Researcher: The target is the [ribosomal protein bS18]-alanine N-acetyltransferase from Alphaproteobacteria: MTISFQKIGPAGAQLLSELQKGSFQDGEQLWSAEDMAILLRGPHVLAMTISQAGQVAGYILWRHAADEAEILSIGILPDYRGRDMASQLMSEILAEAAGRDIQEIFLEVRADNRAAIGLYLKCGFTQVGQRKDYYGDAVTGKQDALVLKYSAK

The starting minibinder has 91 residues: MSEEEREELERLFDRLVSLDMKWKRAFFMGNEEAQREYKRQMIETLEEMGYIVEDDGSPDTLTIYDPDGELVYKGKIMILFRNIPLRPLKR

Co-folded model of the target and the binder:
Amino acid sequence: MTISFQKIGPAGAQLLSELQKGSFQDGEQLWSAEDMAILLRGPHVLAMTISQAGQVAGYILWRHAADEAEILSIGILPDYRGRDMASQLMSEILAEAAGRDIQEIFLEVRADNRAAIGLYLKCGFTQVGQRKDYYGDAVTGKQDALVLKYSAK
Amino acid sequence: MSEEEREELERLFDRLVSLDMKWKRAFFMGNEEAQREYKRQMIETLEEMGYIVEDDGSPDTLTIYDPDGELVYKGKIMILFRNIPLRPLKR
Repeated sequence: MTISFQKIGPAGAQLLSELQKGSFQDGEQLWSAEDMAILLRGPHVLAMTISQAGQVAGYILWRHAADEAEILSIGILPDYRGRDMASQLMSEILAEAAGRDIQEIFLEVRADNRAAIGLYLKCGFTQVGQRKDYYGDAVTGKQDALVLKYSAK
Repeated sequence: MSEEEREELERLFDRLVSLDMKWKRAFFMGNEEAQREYKRQMIETLEEMGYIVEDDGSPDTLTIYDPDGELVYKGKIMILFRNIPLRPLKR
């Protein structure tokens, strides 16, 4: 069973938009293919897919400037969850960041997203901040955003 | 445009992306003083790149015009990067 990674440029924006939509259910703003293409045209936003046996299973979108980076979005399609694919994507991105001499990586995550938080903690992220009631709407109620950080070395 | 001018605009764009990341971090840490400072530096950087910026006094919003006075963006800094790619301007 072959795992492969592929860097994705603006021409893959439709794929990334569909992967994001297929990976998320609630409360997050989704990026259209146009939004994805706009983000990917610059040199600071990077995207990568992970595939198993030739089937695209997930993606990560991140950006960097100077010695810092930010994870913008990561998702694994439901049929591929429970196979450590998000961990493998993250390991690949941490290696890429190390090769770019990036010292710190940040992200924001809903406080109730226990699966994602568990992934990030396992990958070496720690909580460094919190924004009360950032996520949510009248139907789902409000949720805090947590800020997590990974420090190189 | 000269090679030196292009390189300067690319450095300014790199600085703008770095400031956007710092602004977001300040927002999520509840540090309004830092938000206001990073917004101010973002405005300064945008103006150096050739944009015209209106500051409405809010730590959270911007209005950006190109050198011809055409609206490029008006709204929340949080979603600025998603809606309009900011790049060095061509002459």

Where do they meet?

Modeller: The binder's first helix lies across target strands bearing R63, E68, E70, F106 and E108, reaching loop residues H44 and Y134. A binder loop sits beside the target helix containing D35 and I38. All structures and binding changes here are computed by a prediction model, not measured.

Researcher: Is F13Q+R25Q+M29I predicted to improve on the start?

Modeller: No, it is a large step backward. Binder F13 lies against target H44, M29 against V128, and R25 pairs with E68 while touching F106. The variant has no reliable pose, so the lost charge pair is only one suspect.

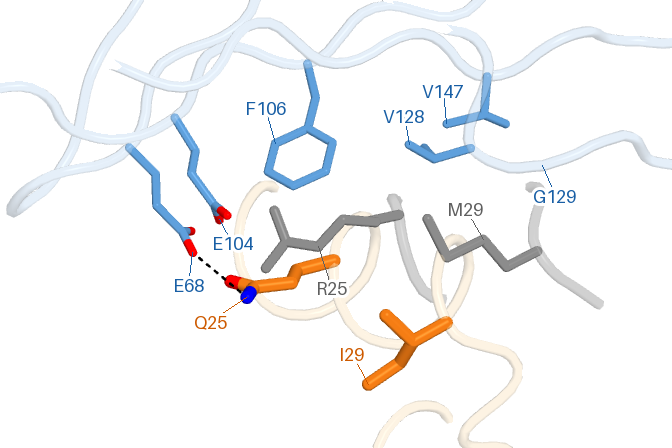
R25Q and M29I near target E68, F106 and V128, with old side chains gray, new ones orange and target residues blue. Throughout, dashed lines are the polar contacts of just the one model drawn; only those that persist from model to model count as bonds in the text.

Researcher: Claim: V17Q+R25Y+F27S is a better predicted binder. Agree or disagree?

Modeller: Disagree; it is far worse, with no dependable pose. Binder V17 rests on target H44 and A65, and F27 on R131 and Y134. Making both polar while removing R25's charge plausibly weakens several anchors.

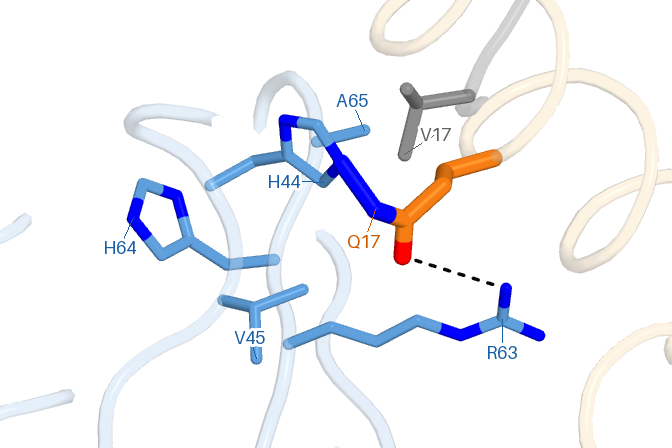
V17Q beside target H44, R63 and A65.

Researcher: How does M21L+R25K+F28R affect the modelled bound state?

Modeller: It is strongly destabilised, and its pose uncertain. Binder M21 spreads over target R63 to A65, E68 and A69, while F28 nestles among E108, R131, Y134, A145 and V147. Lysine keeps R25's charge, but branched leucine and charged arginine may fit those surfaces poorly.

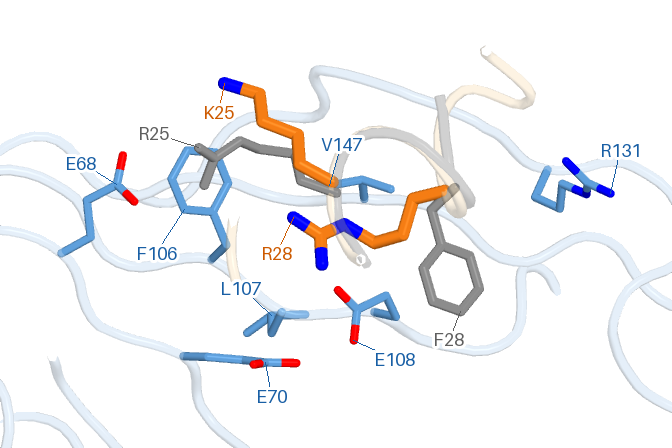
F28R and R25K, laid onto the earlier pose, near target E68, F106, E108 and R131.

Researcher: True or false: D14Y+M21D+F27E would favor predicted binding.

Modeller: False; it strongly disfavors it, leaving no trustworthy pose. Binder D14's hydrogen bond to target H44 is at stake, and two hydrophobic contacts become acids. Aspartate at 21 would face target E68, probably causing repulsion.

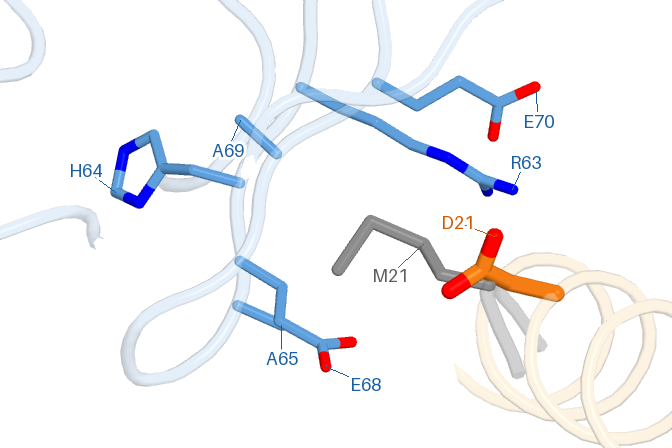
M21D among target R63, A65, E68 and E70.

Researcher: Is D14E alone a predicted improvement?

Modeller: Yes, and it becomes the best design so far. In place of aspartate's hydrogen bond to target H44, glutamate lies against H44 and A65 and hydrogen-bonds to the backbone of A66. The charge is unchanged, so the extra reach probably explains the gain.

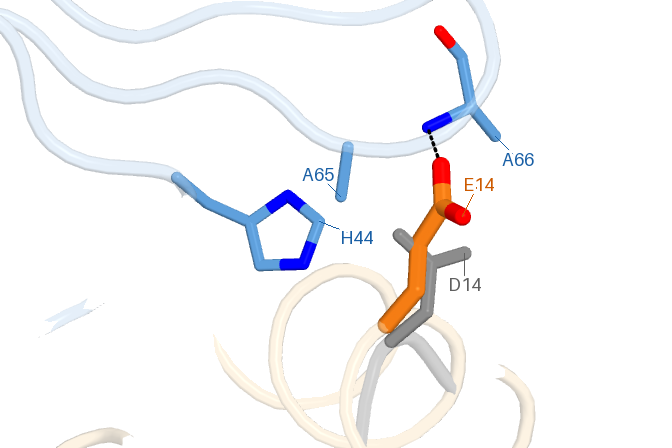
D14E with target H44, A65 and A66.

Researcher: Claim: adding D20M+F27Y+L86R strengthens predicted binding.

Modeller: Disagree; it weakens it. Binder Y27 keeps phenylalanine's contacts and adds a hydrogen bond to target R131, but M20 forfeits the salt bridge with R63. Binder M21 also loses R63, though V17 gains it, and K24 packs less against E70. Position 86 makes no lasting contact either way. The missing salt bridge seems the likeliest cost.

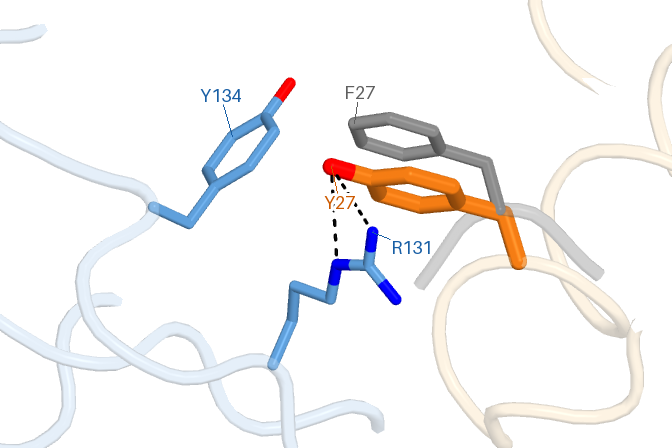
F27Y beside target R131 and Y134.

Researcher: What does I84T do to the modelled complex?

Modeller: Its stability is about unchanged. Binder I84 only grazes target I38, so threonine gives up little by losing that touch.

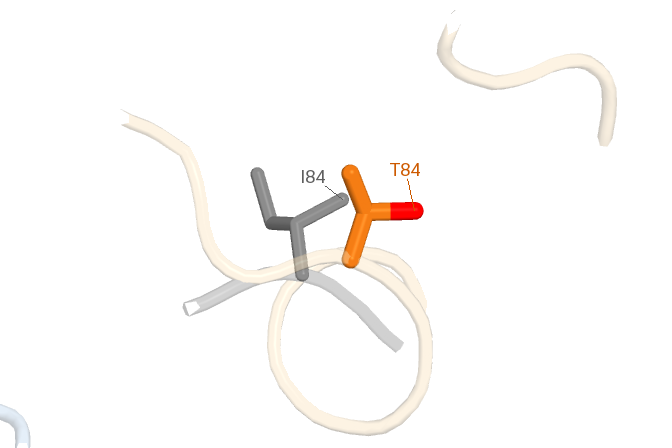
I84T, with no target residue close enough to draw.

Researcher: True or false: K22I+R25K+F28Y is predicted to help binding.

Modeller: False; it hurts greatly, and no convincing pose emerges. Binder K22 and R25 both pair with target E68. Isoleucine removes one charge, lysine shortens the other side chain, and tyrosine's hydroxyl may crowd the space around 28. Their effects cannot be separated.

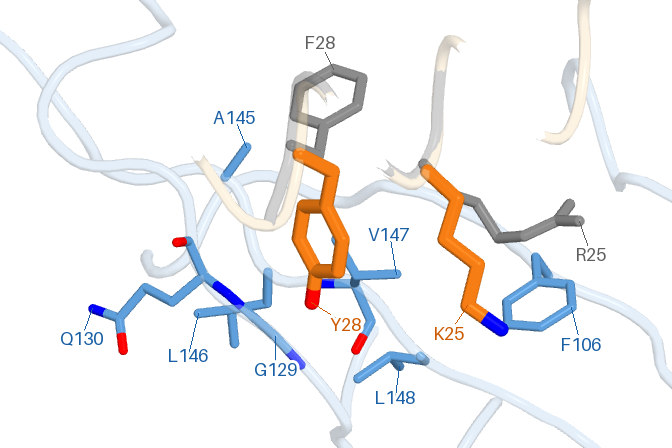
F28Y and R25K, laid onto the earlier pose, near target F106, A145 and V147.

Researcher: Is K24H+F28H+F81M predicted to beat the best design so far?

Modeller: No, it falls far behind. Binder K24 forms salt bridges with target E70 and E108, despite the like charge of R63 nearby; histidine merely brushes R63 and E70. Binder H28 keeps E108, Y134 and V147 but loses R131 and A145. Position 81 stays marginal.

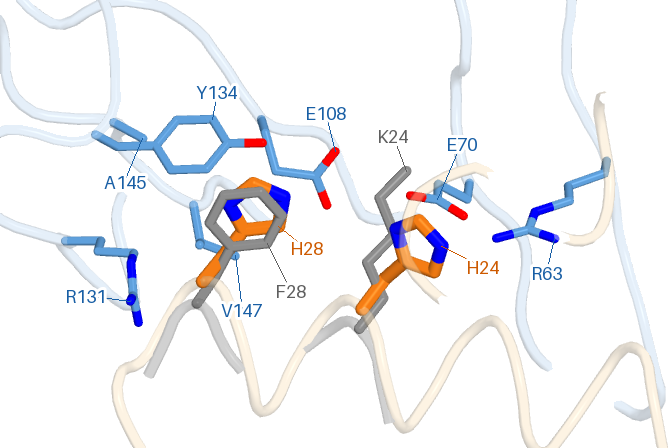
F28H and K24H near target R63, E70, E108 and Y134.

Researcher: Claim: F13M+F27L+R87F binds better in the prediction.

Modeller: Disagree; it binds worse. Binder L27 keeps the backbone hydrogen bond to target R131 but loses the ring's packing against R131 and Y134, and F28 slips off R131 too. Binder M13 largely leaves target P43 and H44, and F87 drops arginine's contact with R41. Thinner packing may explain it.

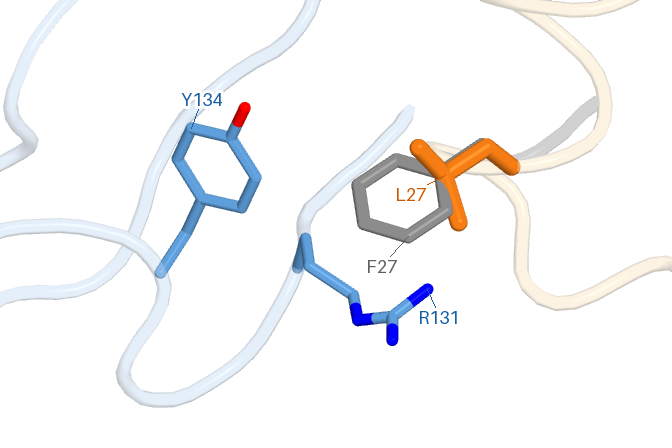
F27L beside target R131 and Y134.

Researcher: How would you characterise the predicted impact of K24N+N83K+R87E?

Modeller: The bound state is stabilised, making this the best design so far. Binder N24 trades lysine's salt bridges for a hydrogen bond to target E70 and removes the positive charge beside R63. Binder K83 forms a salt bridge with target D35, where asparagine had no stable partner, while E87 lets go of R41. Relieved repulsion and the new pair could both contribute. With the lost contact at 87 tolerated here, the previous step's setback may lie elsewhere.

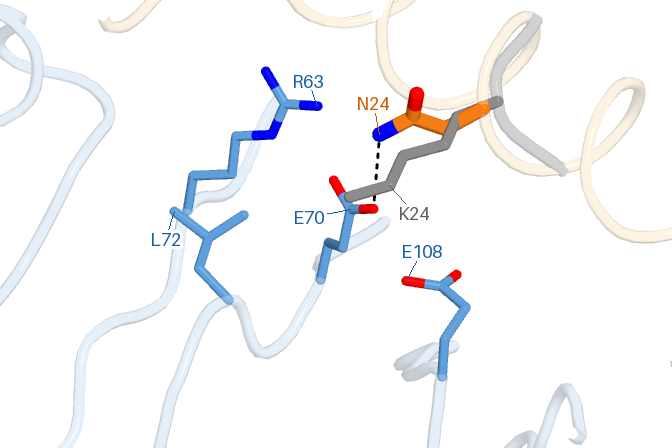
K24N near target R63, E70 and E108.

Researcher: True or false: F28R+I84Y+P85Y would favor modelled binding.

Modeller: False; it is far worse. Binder R28 gains a salt bridge with target E108 and a hydrogen bond to Y134, but loses A145 and both packing and backbone bonding with R131. Binder Y85 keeps proline's contact with target I38 but not R41, Y84 remains peripheral, and R82 leaves D35. The new polar bonds apparently cannot repay these losses.

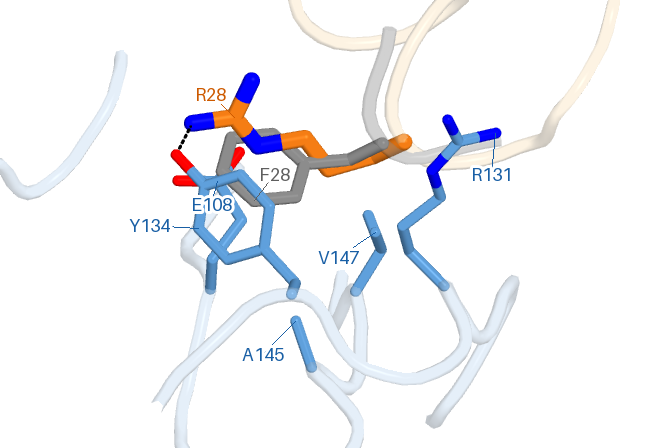
F28R among target E108, R131, Y134 and V147.

Researcher: Is P88R an improvement in the prediction?

Modeller: No, a step backward. Binder P88 has no regular partner, whereas arginine pairs with target E34 and D35 and touches I38. Binder R82 gains a salt bridge with target E108 but leaves W31, and M29 loses G129 and V147. Freeing the loop from proline's constraint may shift the binder at the expense of packing.

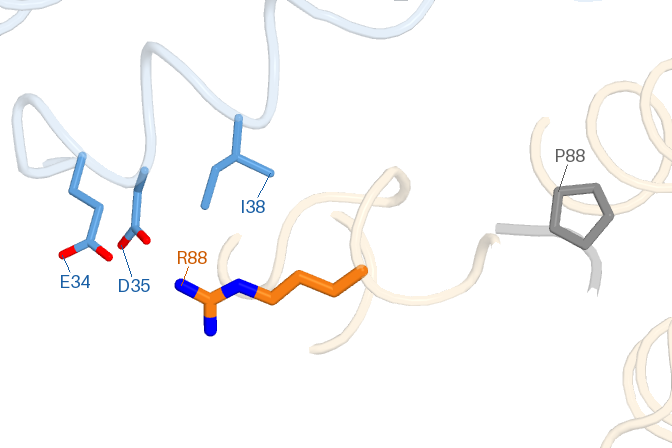
P88R near target E34, D35 and I38, with the old binder laid onto the new pose.

Researcher: Claim: F28H+M78Q+F81M is a better predicted binder.

Modeller: Disagree; it is about equal. Binder H28 keeps only target E108 and Y134, but Q78 hydrogen-bonds to Y134, which methionine just skimmed, and N24 gains a hydrogen bond to E108. These may compensate. Since F28H+F81M fared much worse alongside K24H, histidine's effect at 28 seems to depend on its neighbours.

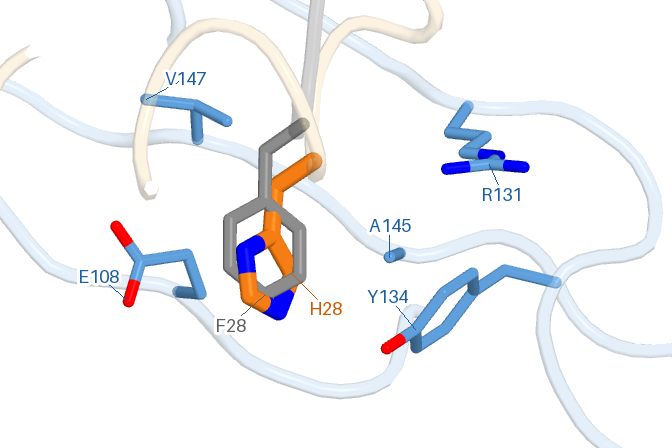
F28H among target E108, R131, Y134 and V147.

Researcher: What is the computed impact of F81M alone?

Modeller: The bound state is essentially unaltered. Either side chain only skims target I38, L39 and R63, and binder R82's added contact with L39 brings no evident gain.

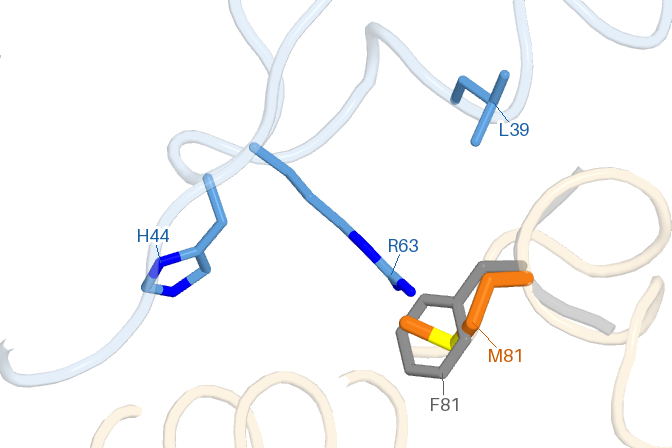
F81M near target L39, H44 and R63.

Researcher: True or false: on the current design, I84T would favor predicted binding.

Modeller: False; binding is again about the same. Both side chains make only glancing contact with target I38.

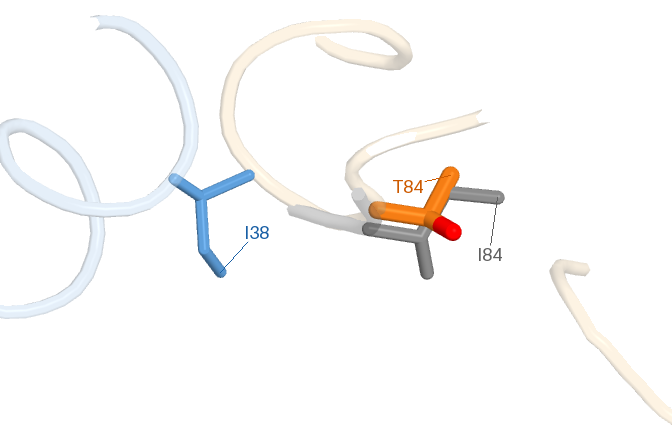
I84T beside target I38.

Researcher: Is F13S predicted to improve on the best design so far?

Modeller: No, it is roughly equal. Serine gives up most of phenylalanine's packing against target P43 and H44, so that contact appears dispensable. This suggests that other mutations drove the earlier losses involving binder position 13.

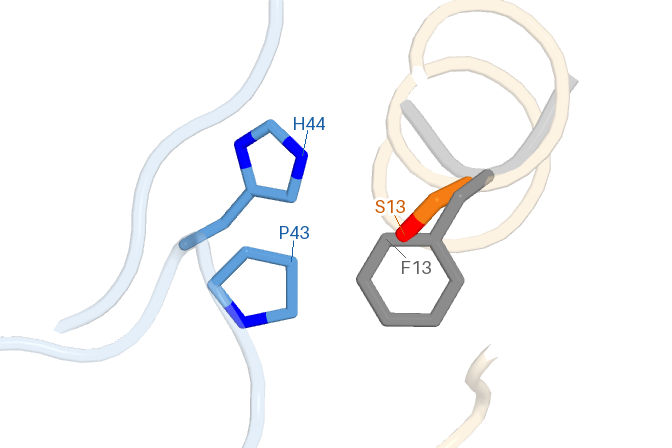
F13S beside target P43 and H44.

Researcher: Which design is best overall?

Modeller: D14E+K24N+N83K+R87E has a confident modelled interface and is predicted to bind far better than the start: MSEEEREELERLFERLVSLDMKWNRAFFMGNEEAQREYKRQMIETLEEMGYIVEDDGSPDTLTIYDPDGELVYKGKIMILFRKIPLEPLKR

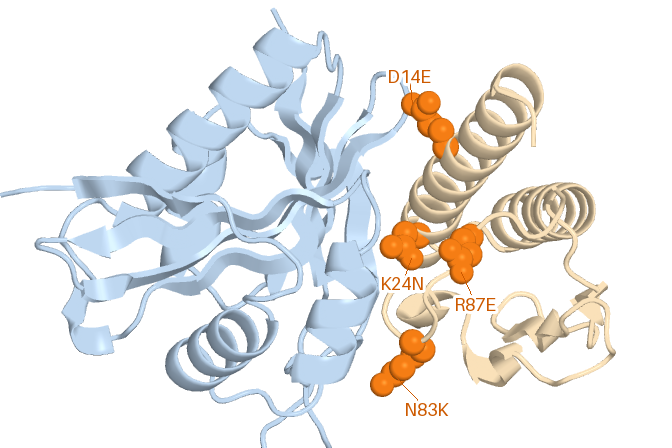
The final complex, with the target pale blue, the binder pale orange and side chains that differ from the start as orange spheres.

Researcher: What does this target want from a binder?

Modeller: The predictions favor a helix with hydrophobic V17 and M21 over the target's H44 and A65 region, and aromatic F27 and F28 against its R131 and Y134. Around these, they favor complementary charges: binder D20 facing target R63, and K22 and R25 facing E68. Every variant replacing R25 loses a reliable pose, although none of these positions changes alone.

The clearest single gain is glutamate at binder position 14, long enough to reach the backbone of target A66. Neutral asparagine at 24, between target R63 and E70, and lysine at 83, facing D35, are favored as part of a set. Binder positions 13, 81 and 84 tolerate the single substitutions tried.

The predictions argue against arginine at 88, and against combinations that put acids at 21 and 27 or arginine at 28. Above all, they caution against trading established packing for extra salt bridges.